# Nanobody Mutations Against a HicA Family Toxin

Our target is a bacterial HicA family toxin, from a type II toxin-antitoxin system, and our binder is a nanobody. Each chain is numbered straight through from its first residue.

Target sequence: MATLKIRDINKALLKKGFFSQESDHTFFYLFVNGQKTSIWTKYSHGEKEIGNPLIAQMASQTKLEKDQFMDLIRCPLSKEKYIDILKNNGHIK

Starting nanobody, our first template: QVQLQESGGGLVQAGGSLRLSCAASGRTSSLYGVGWFRQAPGKEREFVATVALEYDQTVYADFVKGRFTLSRDNAKNMVYLQMNSLKPEDTAVYYCGASTSTIPSISGKGYDYWGQGTQVTVSS

Backbone model:
Amino acid sequence: MATLKIRDINKALLKKGFFSQESDHTFFYLFVNGQKTSIWTKYSHGEKEIGNPLIAQMASQTKLEKDQFMDLIRCPLSKEKYIDILKNNGHIK
Amino acid sequence: QVQLQESGGGLVQAGGSLRLSCAASGRTSSLYGVGWFRQAPGKEREFVATVALEYDQTVYADFVKGRFTLSRDNAKNMVYLQMNSLKPEDTAVYYCGASTSTIPSISGKGYDYWGQGTQVTVSS
């Protein structure tokens, strides 16, 4: 059973180029070269950890396989490599 | 407690330039983000540019299209907005906002401190 702490998600997403927007959820939008892309993810307010269902949802929203998303959060997947994946798969230009 | 003071606004013709300044004082070590927002009459305050201080990552609203540049002087606790190629649509009160959230926001809801604003007027 995999879990991720929200604190670690926040730190990793910011490091990888995401900025937040607070509303009924905490949304994250990916910016590349200072410009907003179509890539986003979110989690509900009040979460401290997330498990497999939400991990899978966030992976899908960030256009990654679950293993890639875990690597994004736990740091083996760099910002630059993540952007390469998105470009190669046609999700960003 | 953090205090913010904007300056540098004024009247300029279309195509002109202005440089806005934001001076921060007080407990500035608690800040994780600083940004510029603007509000035209009858409209909501909208995101212009924001820097996440931890990684020195700067992002811009789509309408900026490379015309504005956010920069910082950390020693003086100053954040600047260089505005070039100004258009009448850029006319607004410009506000500096500062955030204590570790994940700085592109919306005004994520900002804890605000200056009083500086008017920018771009004539056609």

Every structure and every effect on binding here is computed: sensible estimates from a prediction model, not laboratory measurements.

## Q57N and I103T

Our first substitution set is Q57N with I103T, and it is predicted to outperform the template. Position 57 is in CDR2, 103 in CDR3. N57 keeps what Q57 had: a side-chain hydrogen bond to the backbone of target L14, and contact with F19. T103 still touches N10, with its backbone bonded to S20. Nearby, binder A52 now reaches L14, while P104 loses a backbone bond to S20. Such small changes don't really explain the gain, and we can't split the credit. Both mutations enter the template.

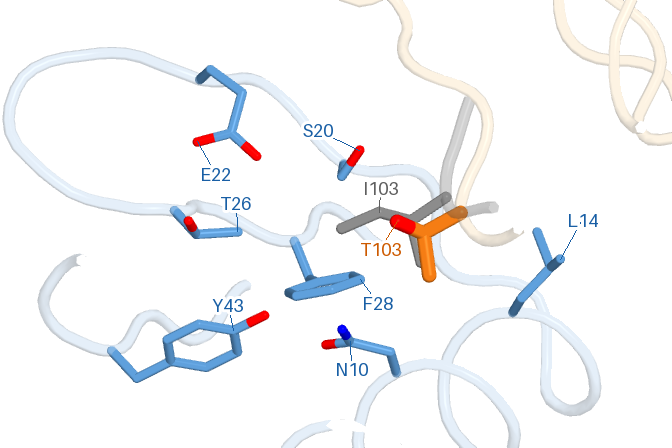
I103T in close-up, with the old side chain in gray, the new one in orange and target residues, including N10, S20 and F28, in blue. Dashes in these pictures mark polar contacts in a single prediction; the text counts only contacts that most of the models share.

## V59I

Now we evaluate V59I, in CDR2. This binder is predicted to bind more weakly than the template. The residue touches target F19 and F31 before and after, so the change shows up in its neighbours: T50 and I106 both lose F19, although I106 picks up Y29 and P104 gains a backbone pairing with S20. Isoleucine is slightly bulkier than valine, and that may be enough to disturb this packing. V59 stays.

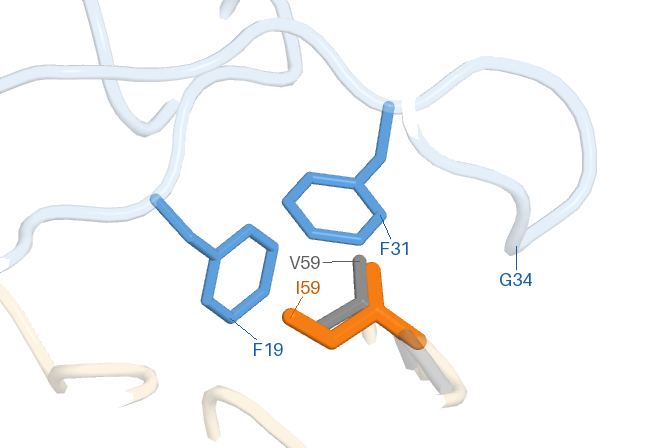
V59I in close-up, with target residues F19, F31 and G34.

## Y55L and S107T

Next variant: Y55L in CDR2 with S107T in CDR3. Scored against the target, it shows a predicted loss in affinity. L55 still rests on L14 and K15, as the tyrosine did, and T107 settles on Q21, where S107 only grazed S20, Q21 and E22. But N57 loses its bond to the backbone of L14. Leucine also lacks tyrosine's broad aromatic ring, which may matter here, though the pair doesn't let us separate the two changes. The template is unchanged.

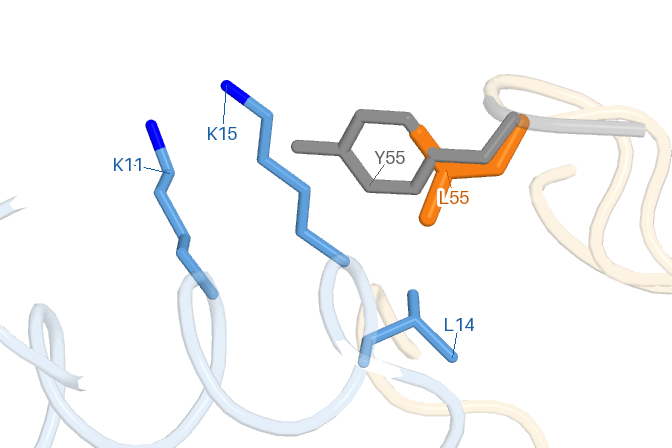
Y55L in close-up, with target residues K11, L14 and K15.

## A52F and S107P

This round pairs A52F in CDR2 with S107P in CDR3. In comparison to the template, the binder shows a large predicted loss of affinity. In the template, A52 nestles against L14 and F19, and S107 skims the strand from S20 to E22. With both mutations in, the model can't place the nanobody with any assurance, so there are no new contacts to read. Phenylalanine is far larger than alanine and may simply not fit. We keep A52 and S107.

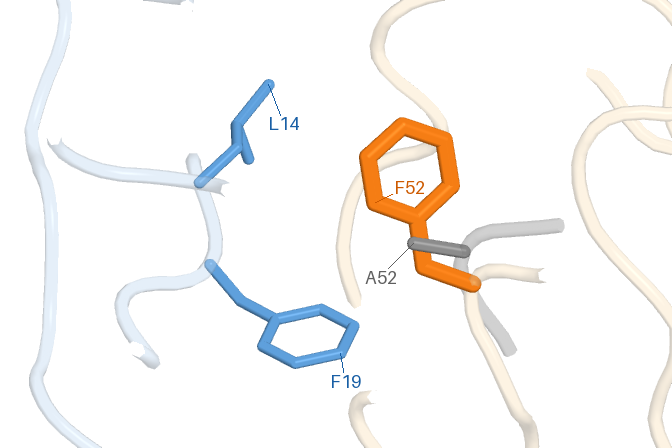
A52F in close-up, with target residues L14 and F19.

## V59Y and T102L

Here V59Y in CDR2 meets T102L in CDR3. Together they may render the binder much less potent than the template, by the model's estimate. Yet there are plenty of contacts: Y59 bonds to the backbones of L14 and F18 and touches G17, F18, F19 and F31. L102 moves onto R7, and N57 gains bonds to K79 and the backbone of K15. Against that, A52 and N57 both lose F19, and P104 swaps L14 for F19. Perhaps the large tyrosine pushes its neighbours out of place. Neither mutation is carried forward.

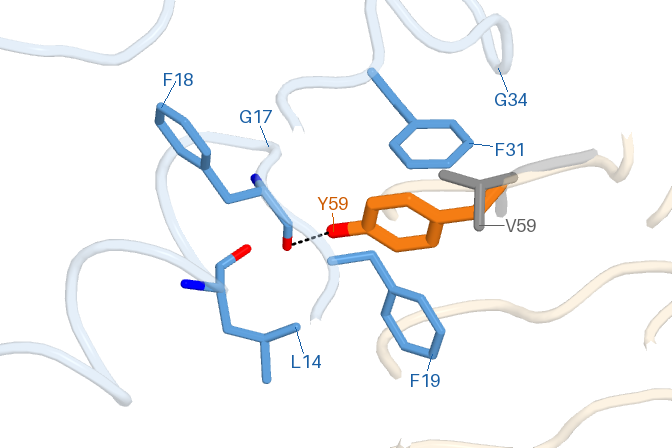
V59Y in close-up, with target residues including L14, F18, F19 and F31.

## A52D and P104A

We return to position 52 with A52D, alongside P104A in CDR3. This variant is thought, on the model's evidence, to leave the binder far less able to bind the target. D52 still touches L14 and F19. A104 trades L14 for F19 and gains backbone bonds to S20, but framework residue Y60 loses its backbone pairing with G34. A plausible cost is the negative charge of aspartate, set against two greasy residues. The template stands.

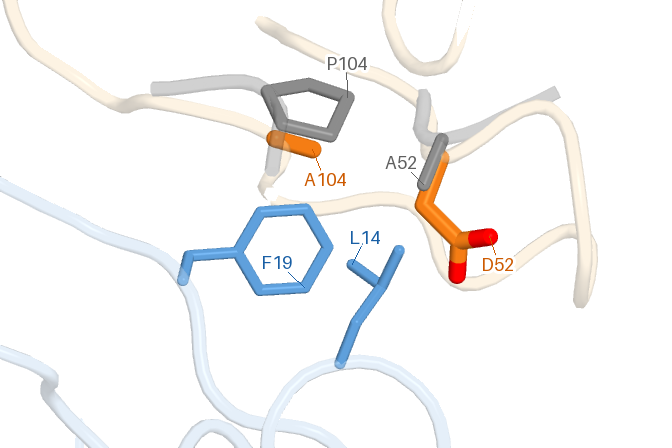
A52D and P104A in close-up, with target residues L14 and F19.

## T103I and S107K

The substitution set is T103I with S107K, both in CDR3. It is predicted to underperform the template by a wide margin. I103 touches N10, S20 and F28 and keeps its backbone bond to S20, and P104 even gains backbone bonds there. K107 lies on Q21, a residue that I106 now gives up. The lysine may be displacing I106, but that hardly accounts for so large a drop. T103 and S107 remain.

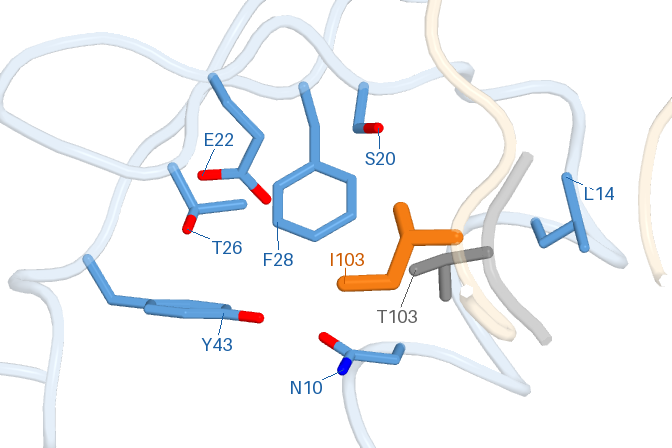
T103I in close-up, with target residues including N10, S20, T26 and F28.

## S105G and I106P

We evaluate S105G and I106P, neighbours in CDR3. The binder is predicted to bind much more weakly than the template. S105 normally bonds through its side chain to the backbone of S20, while I106 pairs with S20 backbone to backbone and touches F19, Q21 and F31. The double mutant gets no trustworthy placement. Glycine has no side chain with which to make the serine's bond, which may be part of the trouble. Both original residues stay.

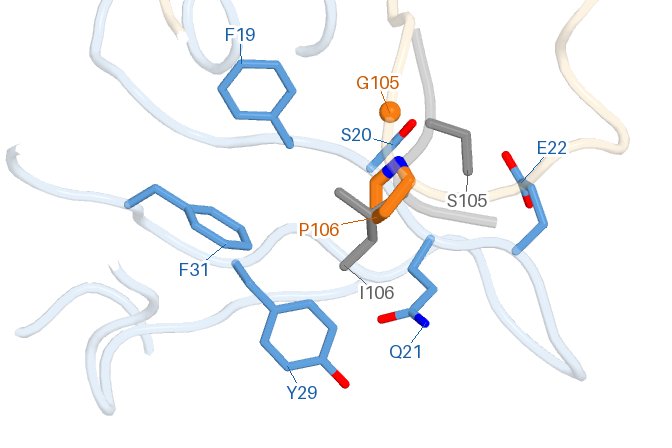
S105G and I106P in close-up, with target residues including F19, S20, Q21 and F31.

## I106M

This variant is I106M alone. Scored against the target, it shows a large predicted loss in affinity. M106 holds on to the backbone pairing with S20 and to F31, and adds Y29, but lets go of F19 and Q21. Methionine is longer and more flexible than isoleucine, so it may fill this spot less snugly. With a single mutation, the predicted loss belongs to this position. I106 stays in the template.

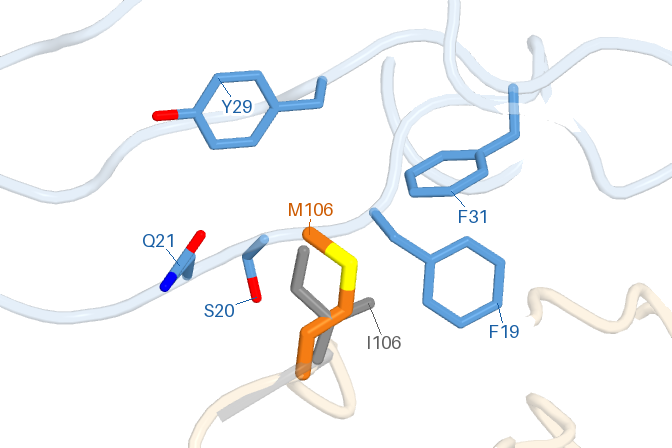
I106M in close-up, with target residues F19, S20, Q21, Y29 and F31.

## V59M and S105L

V59M joins S105L in this round. In comparison to the template, the binder shows a large predicted loss of affinity. V59 had been sitting on F19 and F31, and S105 bonding to the backbone of S20. Now the model offers no placement we can rely on. Leucine's side chain can't form hydrogen bonds, so the link from S105 would be gone, a likely contributor. The template doesn't move.

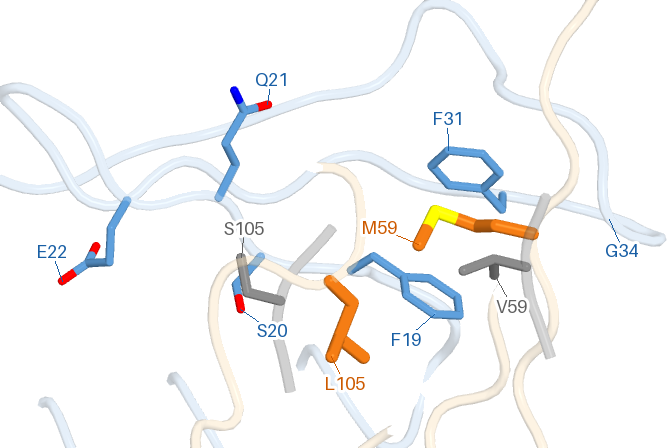
V59M and S105L in close-up, with target residues including F19, S20, F31 and G34.

## T50M and V59M

V59M is back, this time with T50M, also in CDR2. The pair may render the binder much less potent than the template, the model suggests. M59 still touches F19 and F31, but M50 only brushes F19, where T50 made proper contact, and P104 loses L14. Two longer side chains may be crowding this surface. V59M has now appeared in two pairs, never alone, so its own effect is unresolved. T50 and V59 stay.

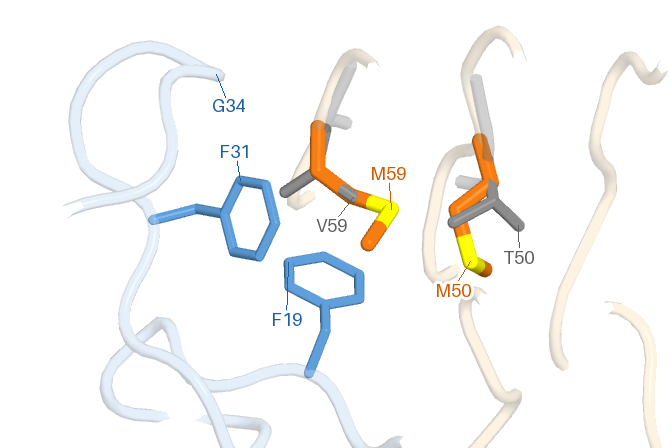
T50M and V59M in close-up, with target residues F19, F31 and G34.

## T102I

T102I, in CDR3, comes by itself. It is thought, again by prediction, to leave the binder less able to bind the target. T102 just grazes L14, whereas I102 rests on K11. So the mutation adds a contact without a predicted benefit. Perhaps a greasy side chain gains little beside a charged lysine. T102 is retained.

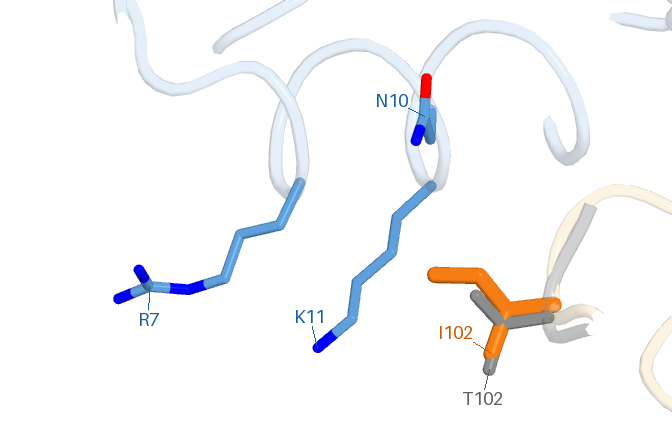
T102I in close-up, with target residues R7, N10 and K11.

## V59A

The substitution is V59A, on its own. It is predicted to outperform the template. The smaller A59 still touches F19 and F31, and P104 gains backbone bonds to both the backbone and the side chain of S20. A reasonable inference is that less bulk at 59 lets the neighbouring CDR3 loop settle closer to the target strand. Because nothing else changed, the predicted gain belongs to this mutation. A59 joins the template.

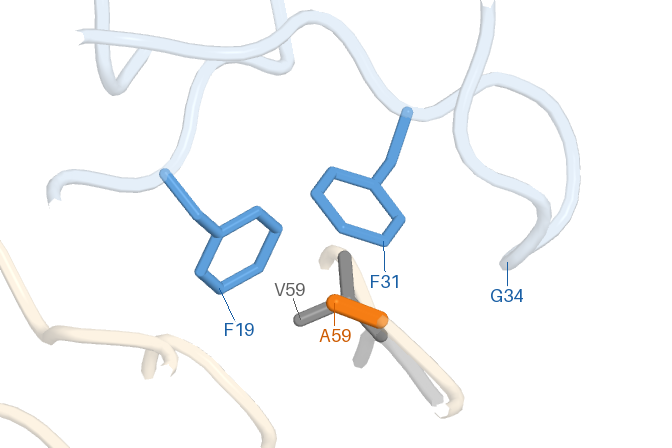
V59A in close-up, with target residues F19, F31 and G34.

## Y55H and S105H

We evaluate a pair of histidines, Y55H and S105H. This binder is predicted to bind more weakly than the new template. H55 keeps L14 and K15. H105 swaps the bond to the backbone of S20 for one to its side chain, and touches E22 too. N57 gains a bond to K79, while P104 loses one of its two bonds to S20. Histidine's ring is smaller than tyrosine's, which may weaken the contact at 55, but the pair leaves this open. Neither histidine is kept.

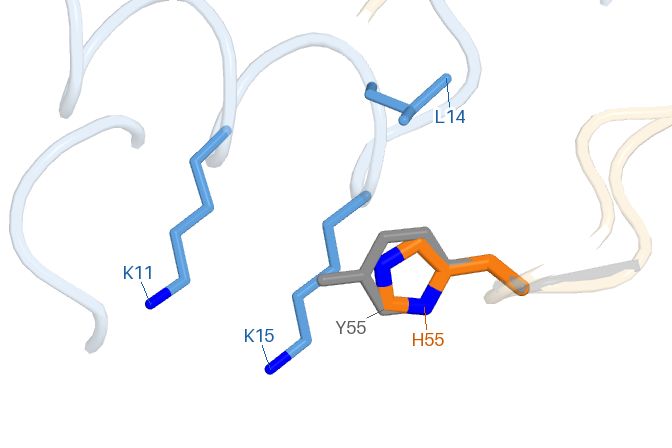
Y55H in close-up, with target residues K11, L14 and K15.

## T58S and A59T

This variant changes two CDR2 neighbours, T58S and A59T. Scored against the target, it shows a large predicted loss in affinity. S58, like T58, makes only glancing contact, and T59 still touches F19 and F31. The difference is in CDR3: P104 loses both bonds to S20, and I106 loses F19. Threonine restores bulk at 59, which may push that loop away again. The template keeps T58 and A59.

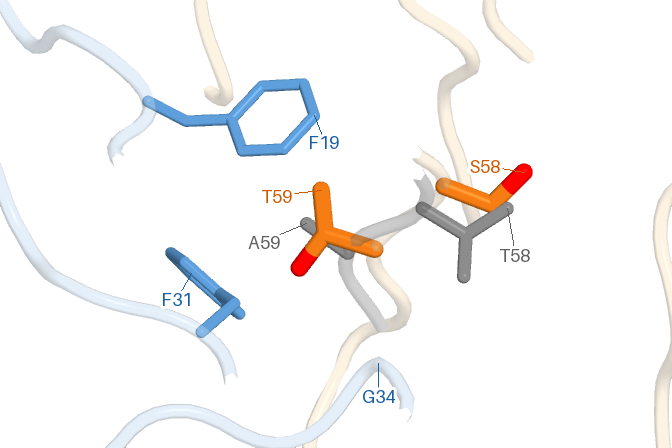
T58S and A59T in close-up, with target residues F19, F31 and G34.

## S105T and S107K

S105T now pairs with S107K. In comparison to the template, the binder shows a predicted loss of affinity. T105 touches S20 but no longer bonds to its backbone. K107 lies on Q21, which I106 again gives up, and P104 loses both of its S20 bonds. Fewer hydrogen bonds to S20 would fit the weaker prediction, whichever mutation is responsible. Both serines stay.

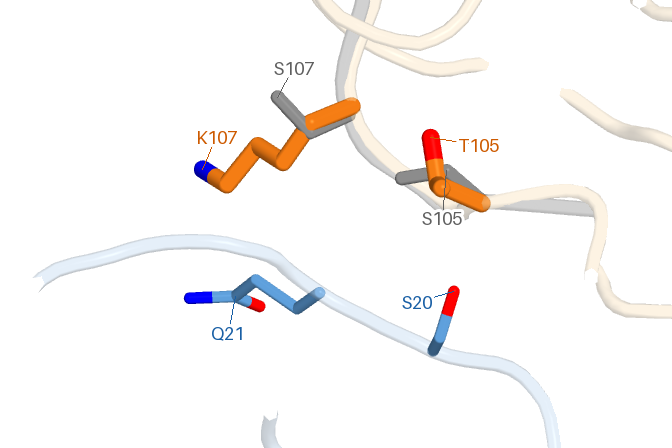
S105T and S107K in close-up, with target residues S20 and Q21.

## A59K and T103H

Here A59K is combined with T103H. The pair may render the binder much less potent than the template, according to the model. A59 had been resting on F19 and F31, and T103 on N10 and F28, with a backbone bond to S20. The prediction for the double mutant is too uncertain to show what replaces them. A long, charged lysine seems ill suited to the aromatic pair F19 and F31. The template is unchanged.

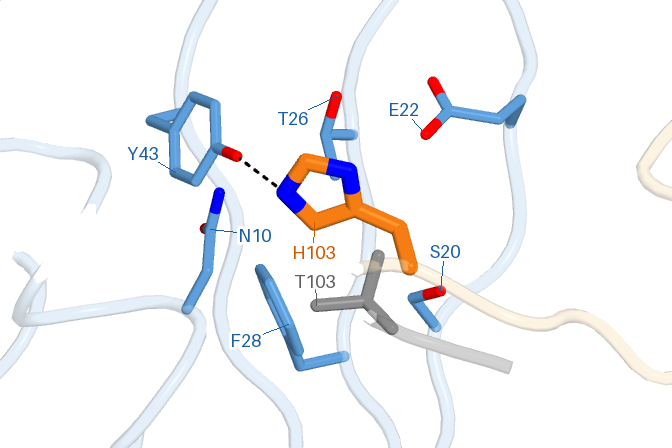
T103H in close-up, with target residues including N10, S20, T26 and F28.

## T103L and P104V

This round changes two adjacent CDR3 residues, T103L and P104V. The variant is thought, by the same modelling, to leave the binder better able to bind the target. L103 keeps N10, F28 and its backbone bond to S20, and adds S20 and T26 as packing partners. V104 keeps L14 and both S20 bonds and adds F19. N57 also gains bonds to K79 and the backbone of K15. More greasy surface against F28 and F19 may help, though the two mutations share the credit. Both are carried forward.

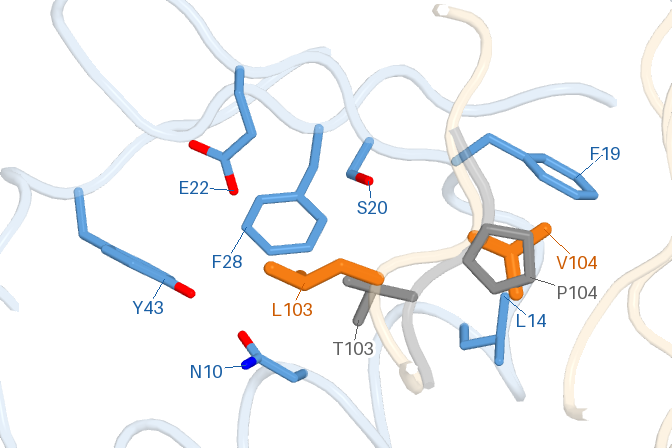
T103L and P104V in close-up, with target residues including N10, L14, F19 and F28.

## The Best Design

That last template is our overall best, predicted to be far better than the starting nanobody. It carries Q57N, V59A, I103L (by way of threonine) and P104V.

Best nanobody: QVQLQESGGGLVQAGGSLRLSCAASGRTSSLYGVGWFRQAPGKEREFVATVALEYDNTAYADFVKGRFTLSRDNAKNMVYLQMNSLKPEDTAVYYCGASTSTLVSISGKGYDYWGQGTQVTVSS

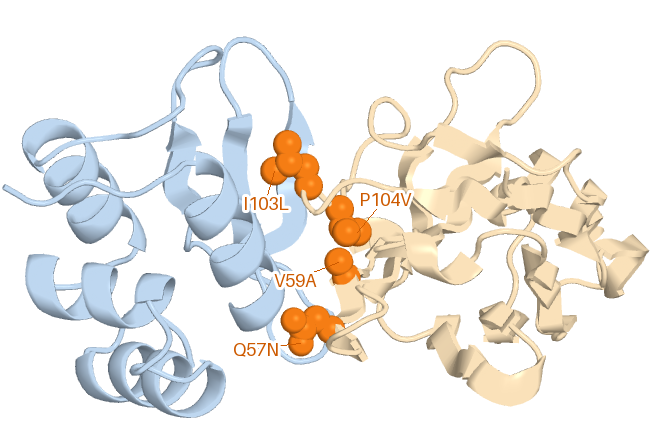
The whole complex, with the target in pale blue, the binder in pale orange and the side chains that differ from the start as orange spheres.

## What This Target Wants

The predictions favor a nanobody that lays CDR2 over L14, K15 and F19 while CDR3 runs along the strand at S20.

In CDR2, position 59 wants a small side chain facing F19 and F31. Alanine beats valine and isoleucine trails it, each tested alone; tyrosine, methionine, threonine and lysine all appear in losing pairs. Position 52 also seems to want something small and uncharged, though phenylalanine and aspartate each came with a partner. Tyrosine looks worth keeping at 55, and asparagine serves well at 57, with the same caution.

In CDR3, keep isoleucine at 106: methionine alone costs a great deal. Keep serine at 105, whose side chain bonds to the backbone of S20; every replacement sits in a losing pair. Leucine at 103 and valine at 104 are favored together, giving greasy contact while their backbones hold S20. Threonine at 102 is better than isoleucine.

So avoid bulk at 59, and be wary of bulk or charge at 52. Position 107 is less clear, because its replacements lost only in company. And remember that a longer list of contacts doesn't guarantee a better prediction: V59Y with T102L gained several and still fell far behind.